The starting design is a nanobody modelled against a phosphoglycerate mutase from Flavobacteriaceae, resting across helices and neighboring loops.

Target: MRYLLLVLSIICFSCGNDTKQATVSEETTTTTYYLIRHAEKDRNTTDNPELTEQGKKRAAHWADHFKNIDLDAVYSTNYKRTLATAAPTAQKKGLTVQQYDPTKLYDENFQKATFGKNVLIVGHSNTTPTFVNTILGDHRYGDIPDTENGMLYTVWVHDNGTKAVREEKIPVN

Starting nanobody: QVQLQESGGGLVQAGGSLRLSCAVSGISVSKALMYWYRQAPGKQRELVAIITSTGITVYADSAKGRFTISRDNTKNTVYLQMDNLKPEDTAVYYCNAFAEDRHYWGQGTQVTVSS

Predicted complex (target, then binder):
Amino acid sequence: MRYLLLVLSIICFSCGNDTKQATVSEETTTTTYYLIRHAEKDRNTTDNPELTEQGKKRAAHWADHFKNIDLDAVYSTNYKRTLATAAPTAQKKGLTVQQYDPTKLYDENFQKATFGKNVLIVGHSNTTPTFVNTILGDHRYGDIPDTENGMLYTVWVHDNGTKAVREEKIPVN
Amino acid sequence: QVQLQESGGGLVQAGGSLRLSCAVSGISVSKALMYWYRQAPGKQRELVAIITSTGITVYADSAKGRFTISRDNTKNTVYLQMDNLKPEDTAVYYCNAFAEDRHYWGQGTQVTVSS
């Protein structure tokens, strides 16, 4: 019988520390989501407000934040403030802003369209943390405070089923 | 004009069950992001459950395994089935809808769980 089974043993070689990891044969595809709320909105308009001048400054600052971070797609809800927040980053990356329905958070079609990609998602004070929680499958984050426009959520989704999340405030200089 | 009306609250013994309803008019629940929140006396309002327009659900830790959010699109109504109720579930329960760039709140329904 000539069935040669090459069983690669996973052998951990430590060069010092601690994570003893043999070569793992299976490639893991990671999807990375960057989620932000729209920048500062005009509070004198109740229907589909635009960004303030401070909001436009923050939108430009998001483009600077992502300048050295690869992005494959930019998504926004279909509102003036979210589209205007997304636009400078999308323009700098040569990407078209794609629209999403904020009631269809992380549905099957979105998961298929974004698989293996680095994706910026612009939403709202309630729906952005809801989107994060939906990706995680767990309620981790509450609503973003009304005065907070600099929060960044980063979610890594690995195709082996594991996920990680980071929340950070990004200052505007 | 969007309106949300909660019902089904009341007094129940610990270990019992209640089913809350949120009747919605002015928008379709099938096109909204629907929430249940609760607020106990002296506490901040907290999330209980979410259902997306495509039916994905998320639960707070306090609700997992005991509460179920659901909806009936033909009745334009969202439900919260609450089982194995505990005194710490005592609160005013609020329905909330996000649709058309706005959050809409109901008036709330009182749930009181006696020990």
């Amino acid at each position: 019988m000539r069935y040669l089974l090459l069983v690669l043993s996973i052998i951990c070689f430590s060069c010092g520390n601690d994570t003893k990891q043999a070569t793992v044969s299976e490639e893991t595809t990671t999807t990375t989501y960057y989620l932000i709320r729209h920048a500062e909105k005009d509070r004198n308009t109740t229907d589909n407000p635009e960004l303030t001048e401070q909001g436009k400054k923050r939108a430009a600052h998001w483009a600077d934040h992502f300048k050295n971070i690869d992005l494959d797609a930019v998504y926004s809800t279909n509102y003036k403030r979210t589209l205007a927040t997304a636009a400078p980053t999308a323009q700098k990356k040569g990407l078209t802003v794609q629209q999403y329905d904020p009631t269809k958070l992380y549905d099957e079609n979105f998961q298929k369209a974004t698989f293996g990609k680095n994706v910026l998602i612009v939403g709202h004070s309630n729906t952005t943390p809801t989107f994060v929680n939906t990706i995680l499958g767990d309620h981790r984050y509450g609503d973003i405070p009304d005065t907070e426009n600099g929060m960044l959520y980063t979610v890594w989704v690995h195709d082996n089923g594991t996920k990680a999340v980071r929340e950070e405030k990004i200052p505007v200089n | 004009q969007v309106q949300l009306q909660e019902s089904g609250g009341g007094l129940v013994q610990a270990g019992g069950s209640l089913r809350l309803s949120c009747a919605v008019s002015g928008i379709s629940v099938s096109k909204a992001l629907m929430y249940w929140y609760r607020q106990a006396p002296g506490k901040q309002r907290e999330l209980v459950a979410i259902i997306t327009s495509t039916g994905i659900t998320v639960y707070a830790d306090s609700a997992k395994g005991r509460f179920t959010i659901s909806r009936d699109n033909t009745k334009n109504t969202v439900y919260l089935q609450m089982d194995n109720l505990k005194p710490e579930d005592t609160a005013v329960y609020y329905c909330n809808a996000f649709a058309e760039d706005r959050h809409y709140w109901g008036q709330g329904t009182q749930v009181t769980v006696s020990s």

Numbering is sequential along each chain, not by an antibody scheme. CDR1 and CDR2 cover the target's Thr103 and Thr130, CDR3 reaches its Tyr79, Arg81 and Asn126, and the framework meets its Asp138 and His139. All structures and outcomes here come from computation, not experiment. Each step swaps nanobody residues in the template, the best design so far.

## Step 1: Positions 52 and 103

Problem: Thr52 grazes the target's Thr103 and Leu105, while His103 packs on its Asn126. What follows from Thr52 to Glu with His103 to Leu?

Solution: The pair is predicted to weaken binding sharply, leaving no reliable pose. Burying a charge or losing a polar partner could be responsible.

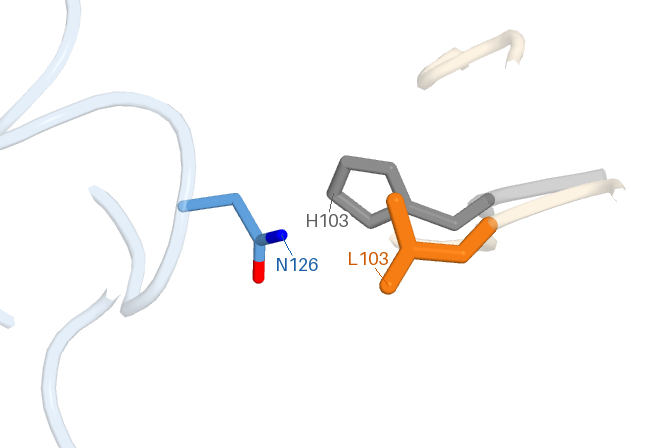
His103 to Leu near Asn126, overlaid on the earlier pose, with the old side chain gray, the new orange and target residues blue. These views use one predicted model apiece and draw its polar contacts as dashes; some don't hold up in repeat predictions, and the text doesn't count them.

## Step 2: Position 53

Problem: Ser53 in CDR2 hydrogen-bonds to the target's Thr103 through both backbone and side chain. How does Ser53 to Met fare?

Solution: It ranks far lower, and the complex becomes uncertain. Methionine lacks the hydroxyl and is probably too long for so close an approach.

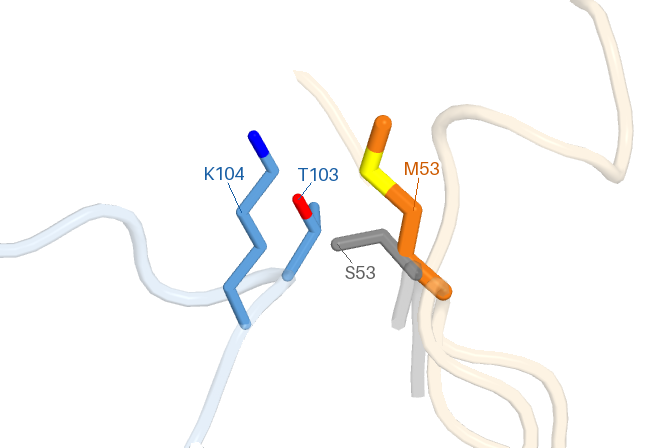
Ser53 to Met beside target Thr103 and Lys104.

## Step 3: Positions 31 and 101

Problem: Lys31 brushes the target's Thr103; Asp101 contacts its Tyr79 and forms a salt bridge with its Arg81. What about Lys31 to Arg plus Asp101 to His?

Solution: A large predicted loss follows, with no dependable pose. Removing the charge opposite Arg81 is a plausible cause, though neither swap is tested alone.

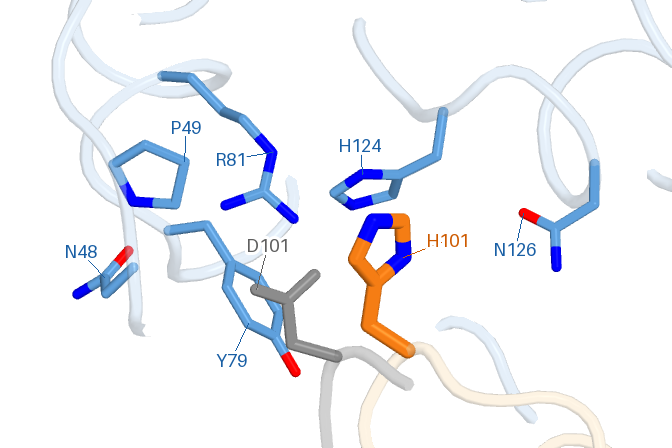
Asp101 to His near target Tyr79 and Arg81.

## Step 4: Position 58

Problem: Val58 lies against the target's Asp138 and His139. What does Val58 to Ile do?

Solution: The calculation strongly disfavors it and cannot place the nanobody with confidence. One extra carbon may crowd this loop, but no contacts confirm that.

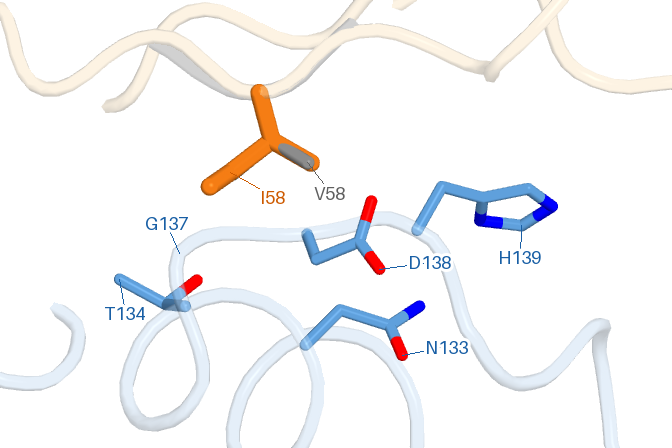
Val58 to Ile beside target Gly137, Asp138 and His139.

## Step 5: Position 50

Problem: Ile50 in CDR2 packs on the target's helical Thr130. Where does Ile50 to Tyr rank?

Solution: It ranks far higher and becomes the template. Tyrosine keeps the packing and hydrogen-bonds to Thr134 and to the backbone of both threonines. These bonds apparently outweigh the contacts lost by the nanobody's Leu33, Tyr35 and Phe98.

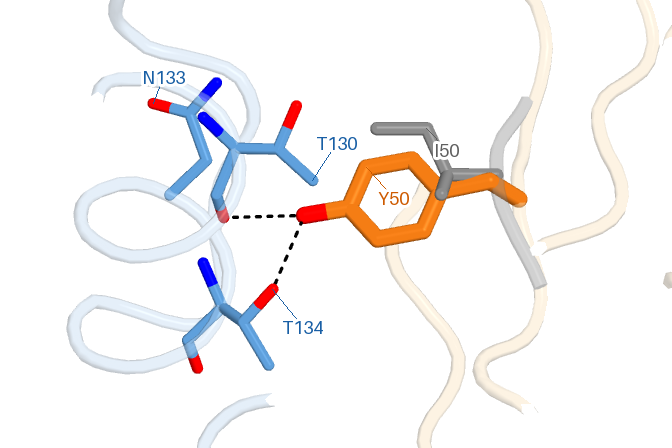
Ile50 to Tyr against target Thr130 and Thr134.

## Step 6: Positions 50 and 98

Problem: Tyr50 bonds to the target's Thr130 and Thr134, while Phe98 now only skims its Pro102, Thr103, Asn126 and Thr127. What happens with Tyr50 to Phe and Phe98 to Tyr?

Solution: The design comes out far behind in the prediction. The pose shifts, and neither new residue holds a steady contact. Losing Tyr50's hydroxyl is a likely cause, though the pairing prevents proof.

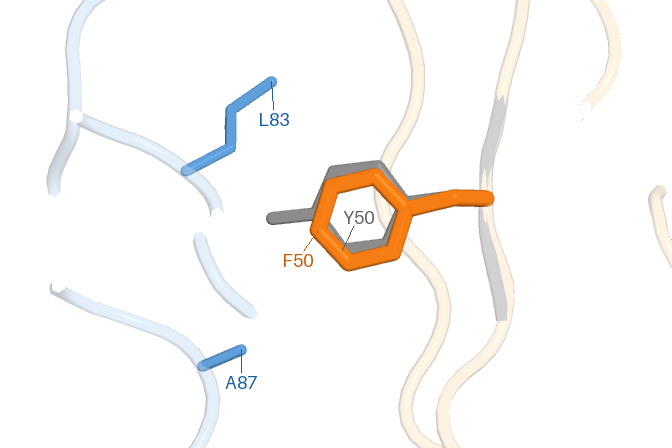
Tyr50 to Phe near target Leu83 and Ala87, with the old binder overlaid on the new pose.

## Step 7: Positions 56 and 59

Problem: Ile56 packs on the target's Tyr106 and Thr134, and Tyr59 lightly touches its Asp138 and His139. How do Ile56 to Thr and Tyr59 to Lys compare?

Solution: Together they are predicted to weaken binding. Thr56 keeps only Thr134, and Lys59 just grazes His139, forming no salt bridge. Reduced nonpolar packing may contribute.

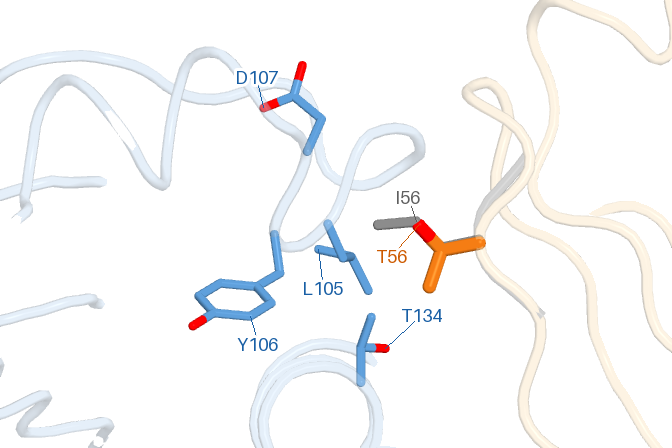
Ile56 to Thr near target Tyr106 and Thr134.

## Step 8: Position 103

Problem: In this template, His103 of CDR3 hydrogen-bonds to the target's Asn126. What comes of His103 to Arg?

Solution: It brings a predicted gain and is carried forward. Arginine packs on Asn126 and reaches the target's Asp143, where a new salt bridge probably helps. The nanobody's Leu33 and Tyr35 also recover contacts with the target's Leu105 and Thr130, respectively.

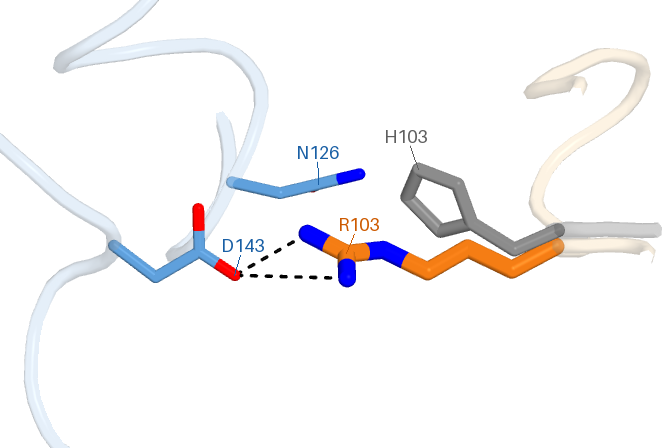
His103 to Arg with target Asn126 and Asp143.

## Step 9: Positions 56 and 101

Problem: Ile56 rests on the target's Thr134, and Asp101 engages its Tyr79 and Arg81. What is the effect of Ile56 to Leu with Asp101 to Tyr?

Solution: The variant ranks lower. Leu56 adds the target's Tyr106, and Tyr101 packs on Tyr79 and Pro102, but the salt bridge and a backbone hydrogen bond vanish, as do the recovered Leu33 and Tyr35 contacts. Like step 3, this suggests an acid suits position 101, without isolating it.

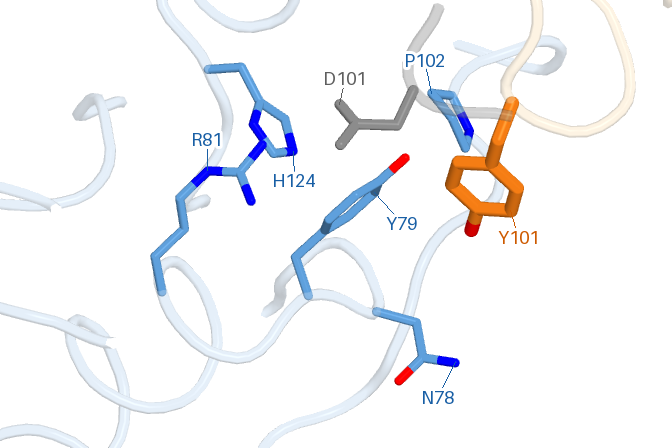
Asp101 to Tyr among target Tyr79, Arg81 and Pro102.

## Step 10: Position 59

Problem: Tyr59 sits at the fringe of the target's Asp138 and His139. Does Tyr59 to Leu matter?

Solution: Predicted binding is essentially unchanged, so the template stays. Leucine only brushes His139, suggesting that this position contributes little.

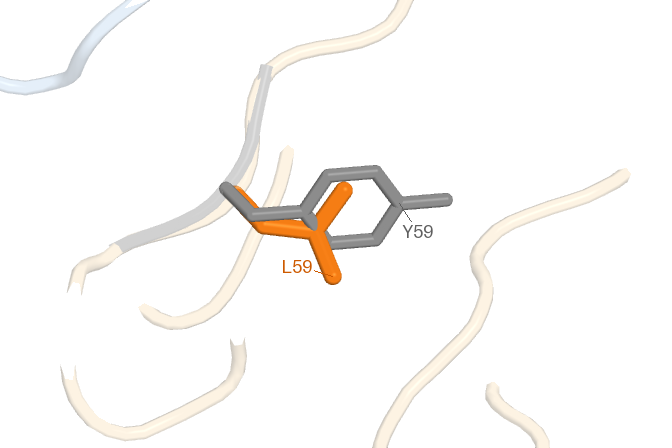
Tyr59 to Leu, with no target residue close enough to draw.

## Step 11: Position 33

Problem: Leu33 in CDR1 packs on the target's Thr103 and Leu105. How does Leu33 to Val perform?

Solution: The calculation disfavors it. Valine keeps Thr103 but seems too short to reach Leu105, and the nanobody's Tyr35 and Phe98 lose some packing too.

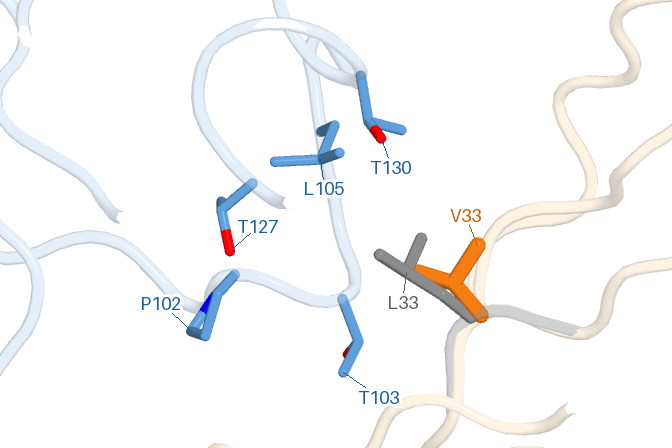
Leu33 to Val near target Thr103 and Leu105.

## Step 12: Position 52

Problem: Thr52 makes glancing contact with the target's Thr103, Leu105 and Thr134. What results from Thr52 to Leu?

Solution: The predicted loss is large. Leucine packs on Leu105, but the nanobody's Leu33, Tyr35 and Thr54 each lose a contact. A longer side chain here may displace its neighbors, which would also fit glutamate in step 1.

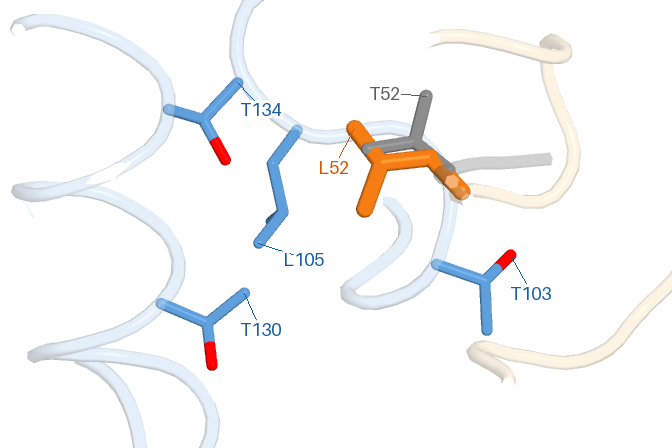
Thr52 to Leu among target Thr103, Leu105, Thr130 and Thr134.

## Step 13: Position 53

Problem: Ser53 retains its hydrogen bonds to the target's Thr103. How does Ser53 to Phe rank?

Solution: It falls far behind in the prediction, with no trustworthy pose. As with methionine, a bulky side chain without a hydroxyl probably disrupts the close backbone pairing.

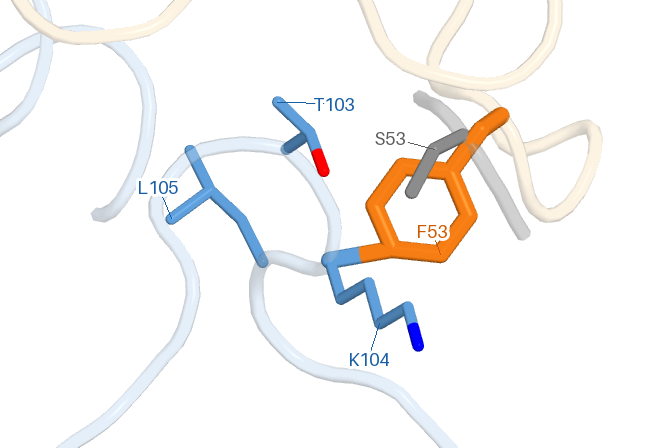
Ser53 to Phe beside target Thr103, Lys104 and Leu105.

## Step 14: Positions 32 and 98

Problem: Ala32 grazes the target's Thr103, and Phe98 packs on its Pro102, Asn126 and Thr127. What do Ala32 to Ser and Phe98 to Tyr produce?

Solution: The pair is predicted to strengthen binding, and both swaps enter the template. Their contacts are unchanged and do not explain the gain. Since Tyr98 is accommodated here, the loss in step 6 more likely arose at position 50.

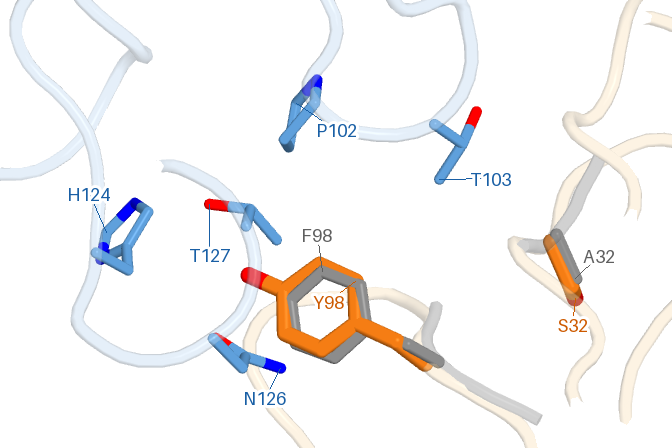
Phe98 to Tyr and Ala32 to Ser near target Pro102, Thr103, Asn126 and Thr127.

## Step 15: Positions 54 and 98

Problem: Thr54 packs on the target's Lys104 and Asp107, and Tyr98 covers its Pro102, Asn126 and Thr127. What follows from Thr54 to His with Tyr98 to Thr?

Solution: The design ranks much lower. His54 keeps only Asp107, Thr98 keeps only Asn126, and the nanobody's Arg103 loses its packing on Asn126. Thinner packing is the likely reason, and either swap could be responsible.

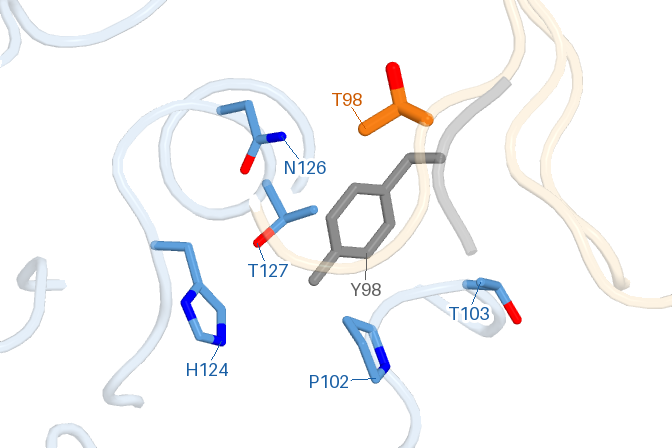
Tyr98 to Thr near target Pro102, Asn126 and Thr127.

## The resulting design

The best design comes from step 14 and carries Ala32 to Ser, Ile50 to Tyr, Phe98 to Tyr and His103 to Arg. It ranks far above the start, with a confidently predicted interface.

Final nanobody: QVQLQESGGGLVQAGGSLRLSCAVSGISVSKSLMYWYRQAPGKQRELVAYITSTGITVYADSAKGRFTISRDNTKNTVYLQMDNLKPEDTAVYYCNAYAEDRRYWGQGTQVTVSS

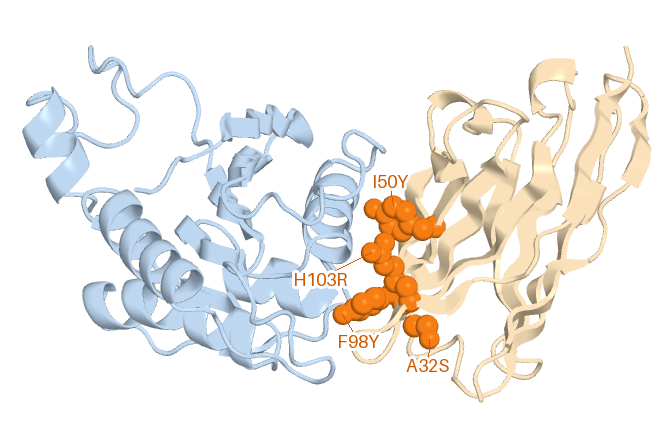
The final complex, target pale blue and binder pale orange, with changed side chains as orange spheres.

## What this target wants

The predictions favor tyrosine at nanobody position 50, bonding to the target's Thr130 and Thr134, and a small serine at 53, paired with its Thr103. They favor arginine at 103 opposite the target's Asp143 and leucine at 33 reaching its Leu105. Paired swaps suggest, less firmly, keeping an acid at 101 opposite the target's Arg81, an aromatic ring at 98 over its Pro102 and Thr127, and isoleucine at 56 against its Thr134.

Position 59 tolerates leucine. The calculations disfavor enlarging the nanobody's Thr52, Ser53 or Val58, shortening Leu33, and trading hydrogen bonds or salt bridges for packing alone.